An arginine on one of its helices gives this target its most distinctive handhold: a long, positively charged side chain beside a patch of leucine, valine and methionine. A good binder has to answer the charge and cover the greasy patch at once. The target is an HPr family phosphocarrier protein from Paenibacillus, and the binder is a nanobody.

Target sequence: MRVHEFAVKEQLSREQLVHISTEASRFSSTITITYSIGESEHRIDVKSLLGMMLMIVVPGSTIRMTAAGEDDLEALEYLIPMLEGSGQYLTTD
Starting nanobody sequence: QVQLVESGGGLVQPGRSLRLSCAASGYISDYLLLAWYRQAPGKQRELVASIFLDGFIYYADSVKGRFTISRDNGKNTVYLQMNSLKPEDTAVYYCNVEDPDYWGQGTQVTVSS

In silico complex, binder last:
């Protein structure tokens, strides 16, 4: 299992969110985004088009991406730049 | 339980058109997202087009300007109009709803020169 927290630098369009979800579906790992609004925690399956399109994240917000599976590191390394624009990675084994 | 049945596939020459239909046993107005996917031999299934309940539509770059997704809630049917077909469009086309995740059996589209 790999975990990375990062800030979303720019507003993501619906088209970008669908594209990210489509690319995530190429990986066998389970891939989840967790973020908070106030005290409420929200969790989204990145492979869910519906989940991604309903995500509410403002620029500058920190989100956590978790990947679990055989290709978990590869999935994080590929997907985080698409959400962040340019990434730092924090991994937890 | 929802059943999805695709139809309208066939063998056509490049540059021709086909219209795919997806008939649902339940109400398609109950789903926030409806989609068409395709899978060519030896490749992974890929998203072709999706239509969201509020009217937002997404197309894969490879089909933009050639394909049109639409829905008719009165006929309980989702359509994919495919114009200017290319050999690269050859695949089995699947209709899909999410939440819960249901798929049709697929309809074959073959574009042969």
């Amino acid at each position: 299992m790999r975990v990375h927290e990062f800030a979303v630098k720019e507003q993501l369009s619906r088209e970008q969110l669908v594209h990210i979800s489509t690319e995530a579906s190429r990986f066998s790992s389970t891939i989840t985004i967790t973020y908070s609004i106030g005290e409420s925690e929200h969790r989204i399956d990145v492979k869910s088009l519906l989940g991604m399109m309903l995500m509410i994240v403002v620029p500058g917000s920190t989100i956590r991406m978790t990947a679990a599976g055989e290709d978990d590191l590869e999935a994080l390394e590929y997907l985080i730049p698409m959400l962040e624009g340019s990434g730092q990675y924090l991994t937890t084994d | 339980q929802v059943q999805l049945v695709e139809s309208g596939g066939g063998l056509v020459q490049p540059g021709r058109s086909l219209r795919l239909s997806c008939a649902a046993s339940g109400y398609i107005s109950d789903y926030l997202l409806l989609a068409w996917y395709r899978q060519a031999p030896g490749k992974q299934r890929e998203l072709v087009a999706s239509i969201f309940l509020d009217g937002f539509i997404y197309y894969a770059d490879s089909v933009k300007g050639r394909f049109t997704i639409s829905r008719d809630n009165g006929k309980n049917t989702v359509y994919l109009q495919m114009n200017s077909l290319k050999p690269e469009d050859t695949a089995v086309y699947y209709c899909n709803v999410e939440d819960p995740d249901y798929w049709g059996q697929g309809t074959q589209v073959t574009v042969s020169s």

Residues are numbered sequentially along each chain. Nothing here was measured: the structures were predicted, and each better-or-worse verdict rests on scores calculated from those predicted interfaces.

In the starting model, the arginine is target Arg14. Binder Asp54, in CDR2, formed a salt bridge with it, while Phe52 and Phe56 from the same loop packed against Arg14 and Met53. CDR1 placed Leu32 on target Leu50 and Leu33 on target Leu49. In CDR3, Glu98 hydrogen-bonded to target Ser48 and to the backbone of Leu49 and Leu50. This was the first parent, and each candidate below was compared with the best design so far.

## Candidate 1: Phe52Tyr and Tyr58Asn

With the CDR2 swaps Phe52Tyr and Tyr58Asn, the candidate ranked far worse, and the parent stayed. Phe52 had packed on target Arg14 and Met53, and Tyr58 on Glu15 and Val18. Neither new side chain could be placed reliably in the model. One possible reason is the hydroxyl that tyrosine adds to a ring resting on nonpolar Met53, but the two swaps were not separated.

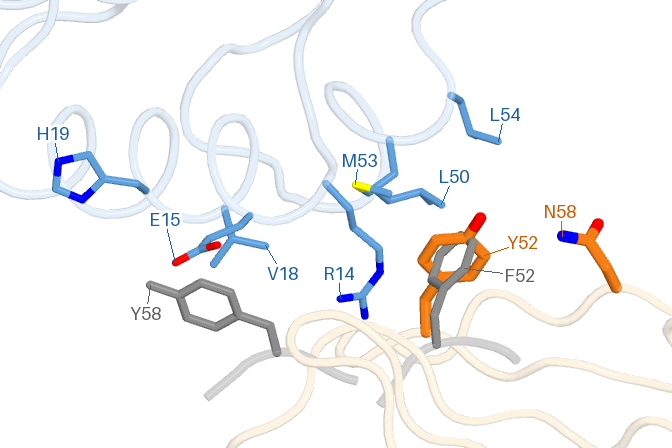
Binder swaps Phe52Tyr and Tyr58Asn, old side chains gray and new ones orange, near target Arg14, Glu15, Val18 and Met53 in blue. Throughout, dashed lines are the polar contacts of just the one model drawn; only those that persist from model to model count as bonds in the text.

## Candidate 2: Leu33Arg and Asp54Tyr

Leu33Arg in CDR1 and Asp54Tyr in CDR2 were tried together, and the modelled interface deteriorated sharply. The parent was kept. Leu33 had packed on target Leu49, and Asp54 had paired with Arg14. The new contacts could not be modelled dependably. Tyrosine carries no negative charge to offer Arg14, which probably hurt, though Arg33 may have contributed too.

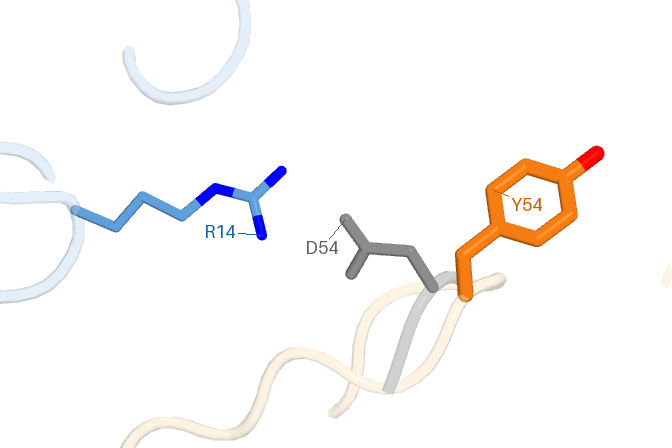
Binder swap Asp54Tyr beside target Arg14, with the candidate laid onto the parent's pose.

## Candidate 3: Leu33Ser, Phe56Tyr and Asp99Leu

This candidate combined Leu33Ser in CDR1, Phe56Tyr in CDR2 and Asp99Leu in CDR3. Its predicted affinity was far lower, so the parent was unchanged. Before the swaps, Leu33 packed on target Leu49, Phe56 on Arg14 and Met53, and Asp99 only grazed Leu50. Afterward, none of the three positions had a trustworthy placement. Serine is small and polar, a likely poor substitute for leucine against Leu49, but the blame cannot be divided among three swaps.

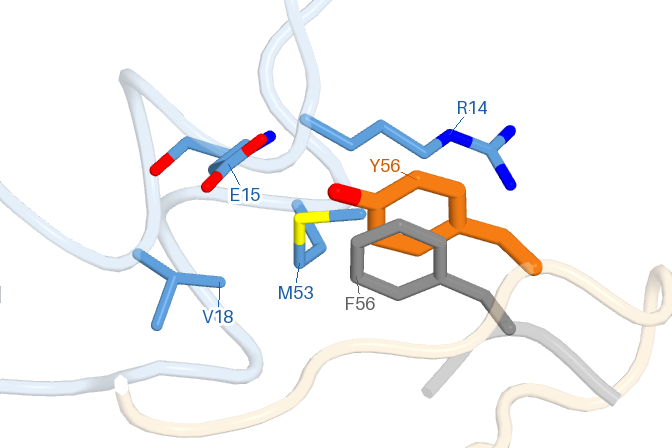
Binder swap Phe56Tyr near target Arg14, Glu15, Val18 and Met53.

## Candidate 4: Tyr58Ser and Tyr59Phe

Two neighboring CDR2 tyrosines were replaced, by Tyr58Ser and Tyr59Phe. The candidate ranked better and became the new parent. Tyr58 had packed on target Glu15 and Val18, whereas Ser58 made only light contact with Val18, His19 and Thr22. Phe59 now brushed His19 and Thr22, where Tyr59 had no steady contact.

The whole binder also shifted. Framework residue Gln44 gained a hydrogen bond to the backbone of target Arg26 and packed on Ser28, and Leu47 packed on Thr22. In exchange, Phe56 left Met53, and Glu98 lost its bond to the backbone of Leu50. The smaller Ser58 may have allowed this closer framework contact, though the pair was not tested apart.

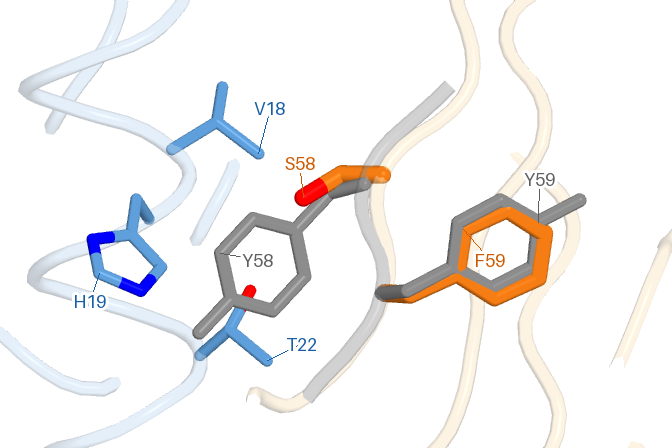
Binder swaps Tyr58Ser and Tyr59Phe near target Val18, His19 and Thr22, with the old binder laid onto the new pose.

## Candidate 5: Phe56Thr and Ser58Phe

Phe56Thr and Ser58Phe, both in CDR2, left the candidate ranked far worse than the parent, which stayed in place. In the shifted pose, Phe56 packed on target Arg14, Glu15 and Val18, while Ser58 touched its neighbors lightly. Neither replacement settled into a reliable position. Threonine is much smaller than phenylalanine and has no ring, so it probably could not cover the same surface. The effect of Phe58 remains unknown.

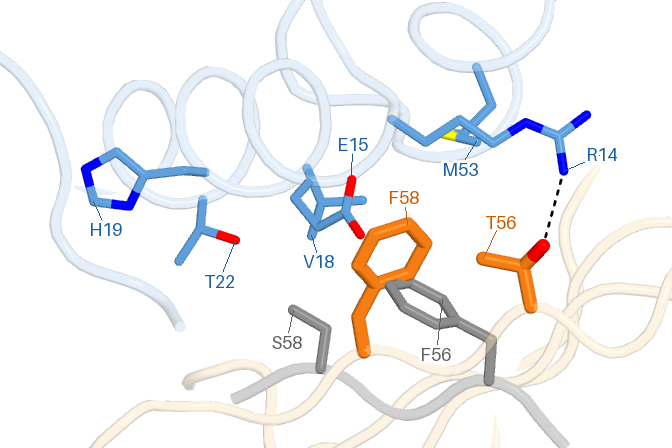
Binder swaps Phe56Thr and Ser58Phe near target Arg14, Glu15, Val18 and Thr22.

## Candidate 6: Asp99Glu

A single CDR3 swap, Asp99Glu, ranked about level with the parent and was not carried forward. Asp99 had made slight contact with target Leu50, and Glu99 packed on it more fully. The longer side chain plausibly reached farther, but the extra contact brought no clear predicted gain.

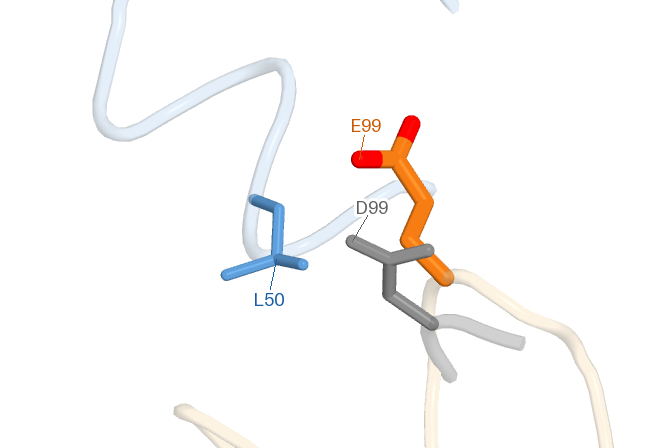
Binder swap Asp99Glu beside target Leu50.

## Candidate 7: Leu33Val

Leu33Val, alone in CDR1, improved the modelled interface and gave a new parent. Leu33 had packed on target Leu49 and Leu50, while Val33 packed only on Leu50. The swap kept a nonpolar side chain on a nonpolar patch, yet contacts were lost rather than gained, so they do not explain the improvement.

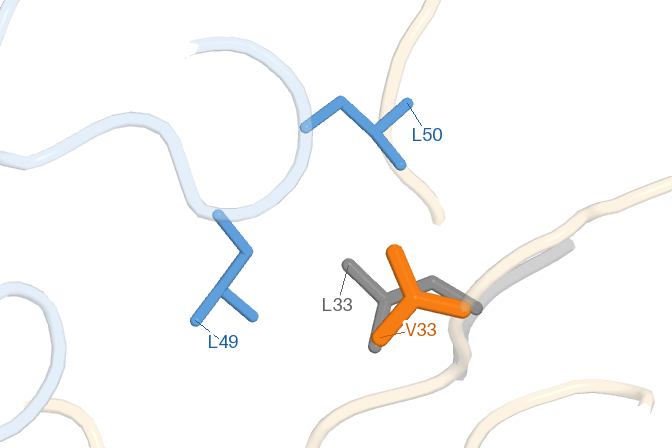
Binder swap Leu33Val near target Leu49 and Leu50.

## Candidate 8: Ser50Gly, Phe59Ser and Glu98Asp

Ser50Gly and Phe59Ser in CDR2 were joined by Glu98Asp in CDR3. The result ranked far worse, and the parent held. Ser50 and Phe59 had made only light contacts, the first with target Val18 and Leu49, the second with His19 and Thr22. Glu98 did more, hydrogen-bonding to Ser48 and to the backbone of Leu49 while packing on Leu50. No new placement was dependable. Asp98 is shorter and may not have reached Ser48, but the three swaps remain entangled.

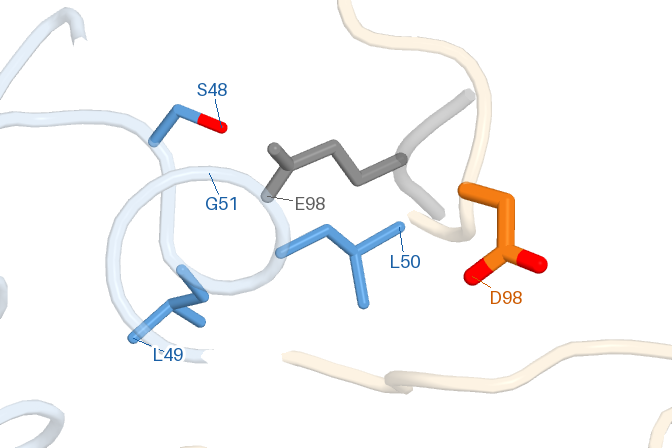
Binder swap Glu98Asp near target Ser48, Leu49 and Leu50, with the candidate laid onto the parent's pose.

## Candidate 9: Ile28Leu and Asp99Glu

Here Ile28Leu in CDR1 accompanied Asp99Glu in CDR3. Predicted affinity was about the same, and the parent did not change. Residue 28 had no steady target contact before or after, so little was expected of it. Glu99 again packed on target Leu50 where Asp99 had only skimmed it.

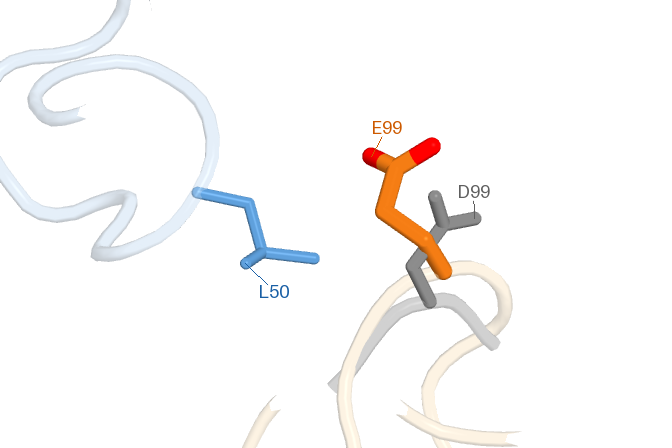
Binder swap Asp99Glu beside target Leu50, from the candidate that also carries Ile28Leu.

## Candidate 10: Phe59Tyr and Glu98Gly

Phe59Tyr in CDR2 and Glu98Gly in CDR3 produced a candidate that ranked far worse; the parent stayed. Phe59 had lightly touched target His19 and Thr22, and Glu98 had bonded to Ser48 and the backbone of Leu49. Neither new residue was placed with confidence. Glycine has no side chain with which to replace those bonds, the likelier source of the loss, although Tyr59 was not tested alone.

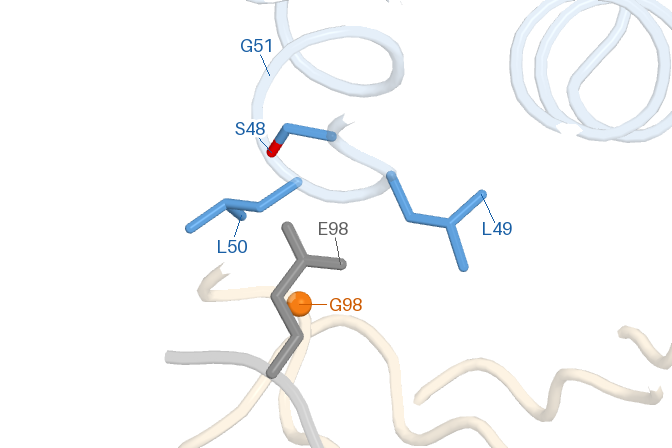
Binder swap Glu98Gly near target Ser48, Leu49 and Leu50.

## Candidate 11: Asp99Glu

Asp99Glu was now made alone in the Val33 parent. It ranked level once more, and the parent was retained. Slight contact with target Leu50 became firmer packing, as before. While Glu98 already held Ser48, a second glutamate seemingly had little to add.

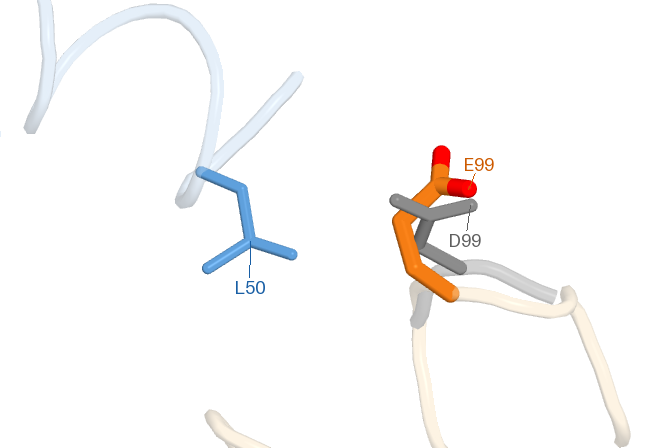
Binder swap Asp99Glu beside target Leu50, in the Val33 background.

## Candidate 12: Phe52Leu, Phe56Lys and Ser58Trp

Three CDR2 swaps, Phe52Leu, Phe56Lys and Ser58Trp, made the modelled interface deteriorate severely. The parent remained. Phe52 had packed on target Val18 and Met53, Phe56 on Arg14, Glu15 and Val18, and Ser58 had made light contacts. All three replacements lacked a reliable pose. Lys56 would bring positive charge toward Arg14, a probable source of repulsion, but its share of the loss cannot be isolated.

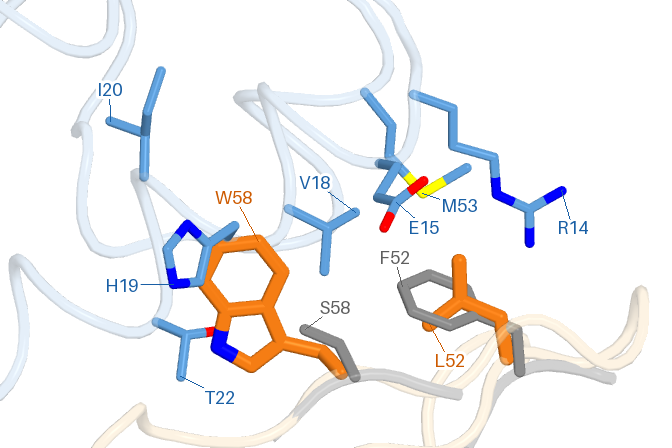
Binder swaps Phe52Leu and Ser58Trp near target Val18, Thr22 and Met53, with the candidate laid onto the parent's pose.

## Candidate 13: Leu32Arg, Ser50Ala and Phe52Arg

Leu32Arg in CDR1 was combined with Ser50Ala and Phe52Arg in CDR2. Predicted affinity fell far below the parent's, so nothing was carried forward. Leu32 had packed on target Leu50, Phe52 on Val18 and Met53, and Ser50 had lightly touched Val18 and Leu49. No replacement could be positioned with confidence. Two charged arginines probably suited this nonpolar surface badly, while the effect of Ala50 is unresolved.

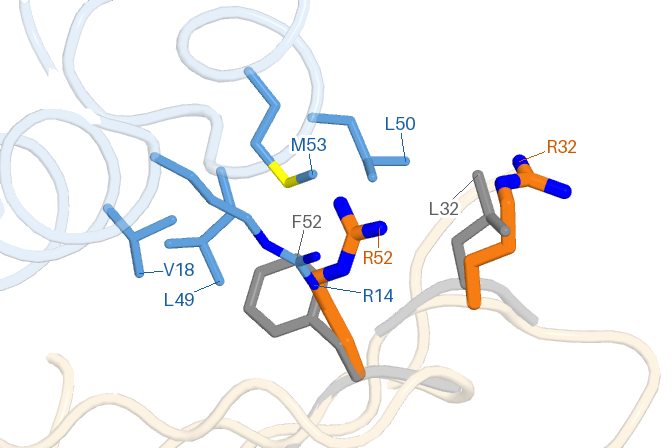
Binder swaps Leu32Arg and Phe52Arg near target Val18, Leu50 and Met53, with the candidate laid onto the parent's pose.

## Candidate 14: Asp54Glu

Asp54Glu, a lone swap in CDR2, ranked far worse, and the parent stood. Asp54 had formed the salt bridge with target Arg14; Glu54 had no dependable placement. Since glutamate keeps the negative charge and differs mainly in being longer, side-chain length appears to matter here as well as charge.

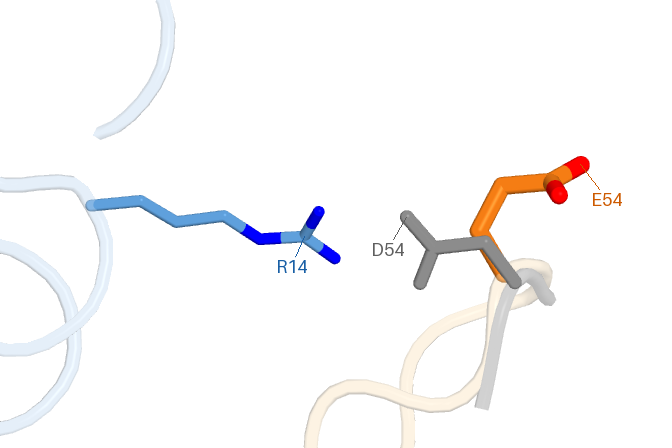
Binder swap Asp54Glu beside target Arg14, with the candidate laid onto the parent's pose.

## Candidate 15: Glu98Asp, Asp99Glu and Pro100Lys

Three adjacent CDR3 residues changed: Glu98Asp, Asp99Glu and Pro100Lys. The candidate ranked better and became the parent. Glu99 took over the work of Glu98, hydrogen-bonding to target Ser48 and to the backbone of Leu49 and Leu50, and packing on Ser48 and Leu49. Asp98 kept only a light touch on Leu50, and residue 100 had no steady contact before or after. The longer acid seems to have worked well from position 99 once position 98 was shorter, but the credit belongs to the set.

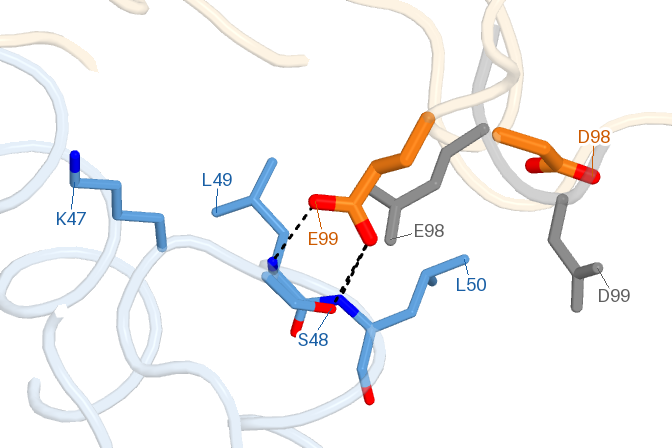
Binder swaps Glu98Asp and Asp99Glu near target Ser48, Leu49 and Leu50, with the old binder laid onto the new pose.

## Candidate 16: Phe52Trp

Phe52Trp in CDR2 ranked about the same, leaving the parent as it was. Phe52 had packed on target Val18, Leu49 and Met53; Trp52 kept all three and added Leu50. Framework Glu46 also came to pack on Ser25. Both residues are large aromatics, which may be why the exchange was tolerated, but the added contact gave no clear predicted benefit.

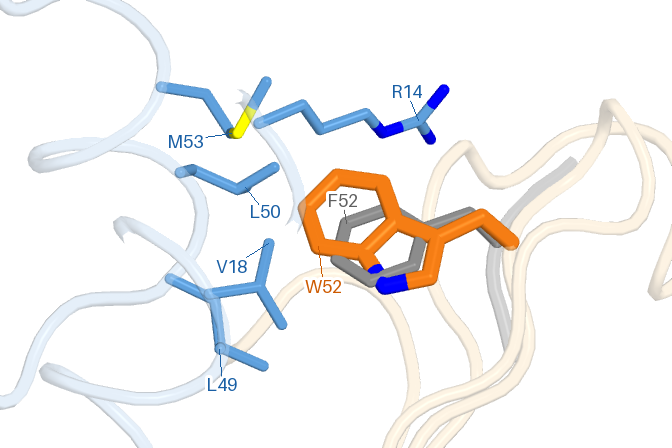
Binder swap Phe52Trp near target Val18, Leu49, Leu50 and Met53.

## Candidate 17: Leu32Phe, Ile57Ala and Asp98Gly

Leu32Phe in CDR1, Ile57Ala in CDR2 and Asp98Gly in CDR3 together ranked far worse, and the parent was kept. Leu32 had packed on target Leu50, Asp98 had barely met the same residue, and Ile57 had no steady contact. None of the new residues had a reliable position. The bulkier Phe32 may have fitted poorly against Leu50, but the other swaps could also have mattered.

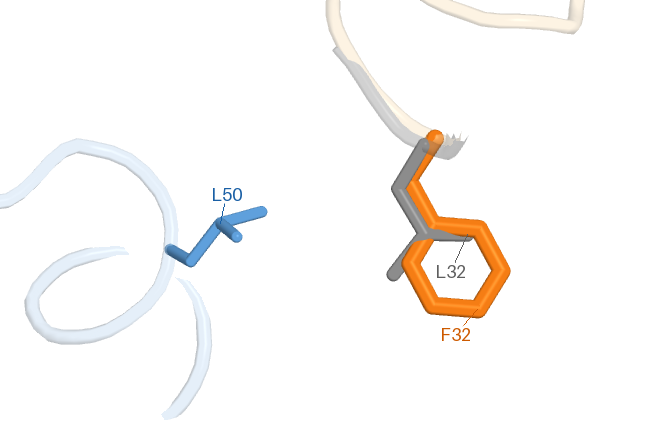
Binder swap Leu32Phe beside target Leu50, with the candidate laid onto the parent's pose.

## The best design and what this target wants

The best design was candidate 15, which ranked far better than the starting nanobody, with moderate confidence in its predicted interface.

Best nanobody sequence: QVQLVESGGGLVQPGRSLRLSCAASGYISDYLVLAWYRQAPGKQRELVASIFLDGFISFADSVKGRFTISRDNGKNTVYLQMNSLKPEDTAVYYCNVDEKDYWGQGTQVTVSS

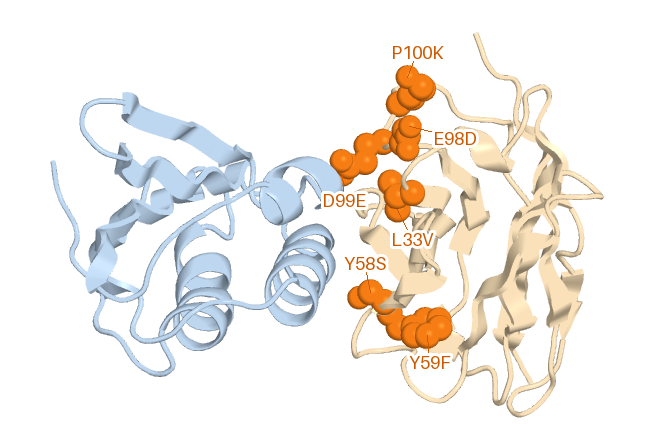
The whole final complex, target pale blue and binder pale orange, with side chains that differ from the start shown as orange spheres.

The predictions favor a binder that meets target Arg14 with an aspartate at position 54. Glutamate there was far worse on its own, and tyrosine failed in company. Beside it, position 52 favors a large nonpolar aromatic: phenylalanine and tryptophan ranked level, while tyrosine, leucine and arginine appeared only in losing combinations. Phenylalanine at 56 covers Arg14, Glu15 and Val18; its replacements by tyrosine, threonine and lysine all failed, though always alongside other swaps.

Against target Leu49 and Leu50, the predictions favor leucine at 32 and compact, nonpolar valine at 33, the latter supported by a single swap. Arginine at either position is best avoided, with the caution that each was tested in a group.

In CDR3, one glutamate should reach Ser48 and the nearby backbone. It served from position 98 and, in the best design, from 99 beside Asp98. Losing glutamate at 98 without gaining one at 99 accompanied large predicted losses. At the edge of CDR2, Ser58 with Phe59 is favored as a pair, in a pose that lets framework Gln44 and Leu47 join the interface.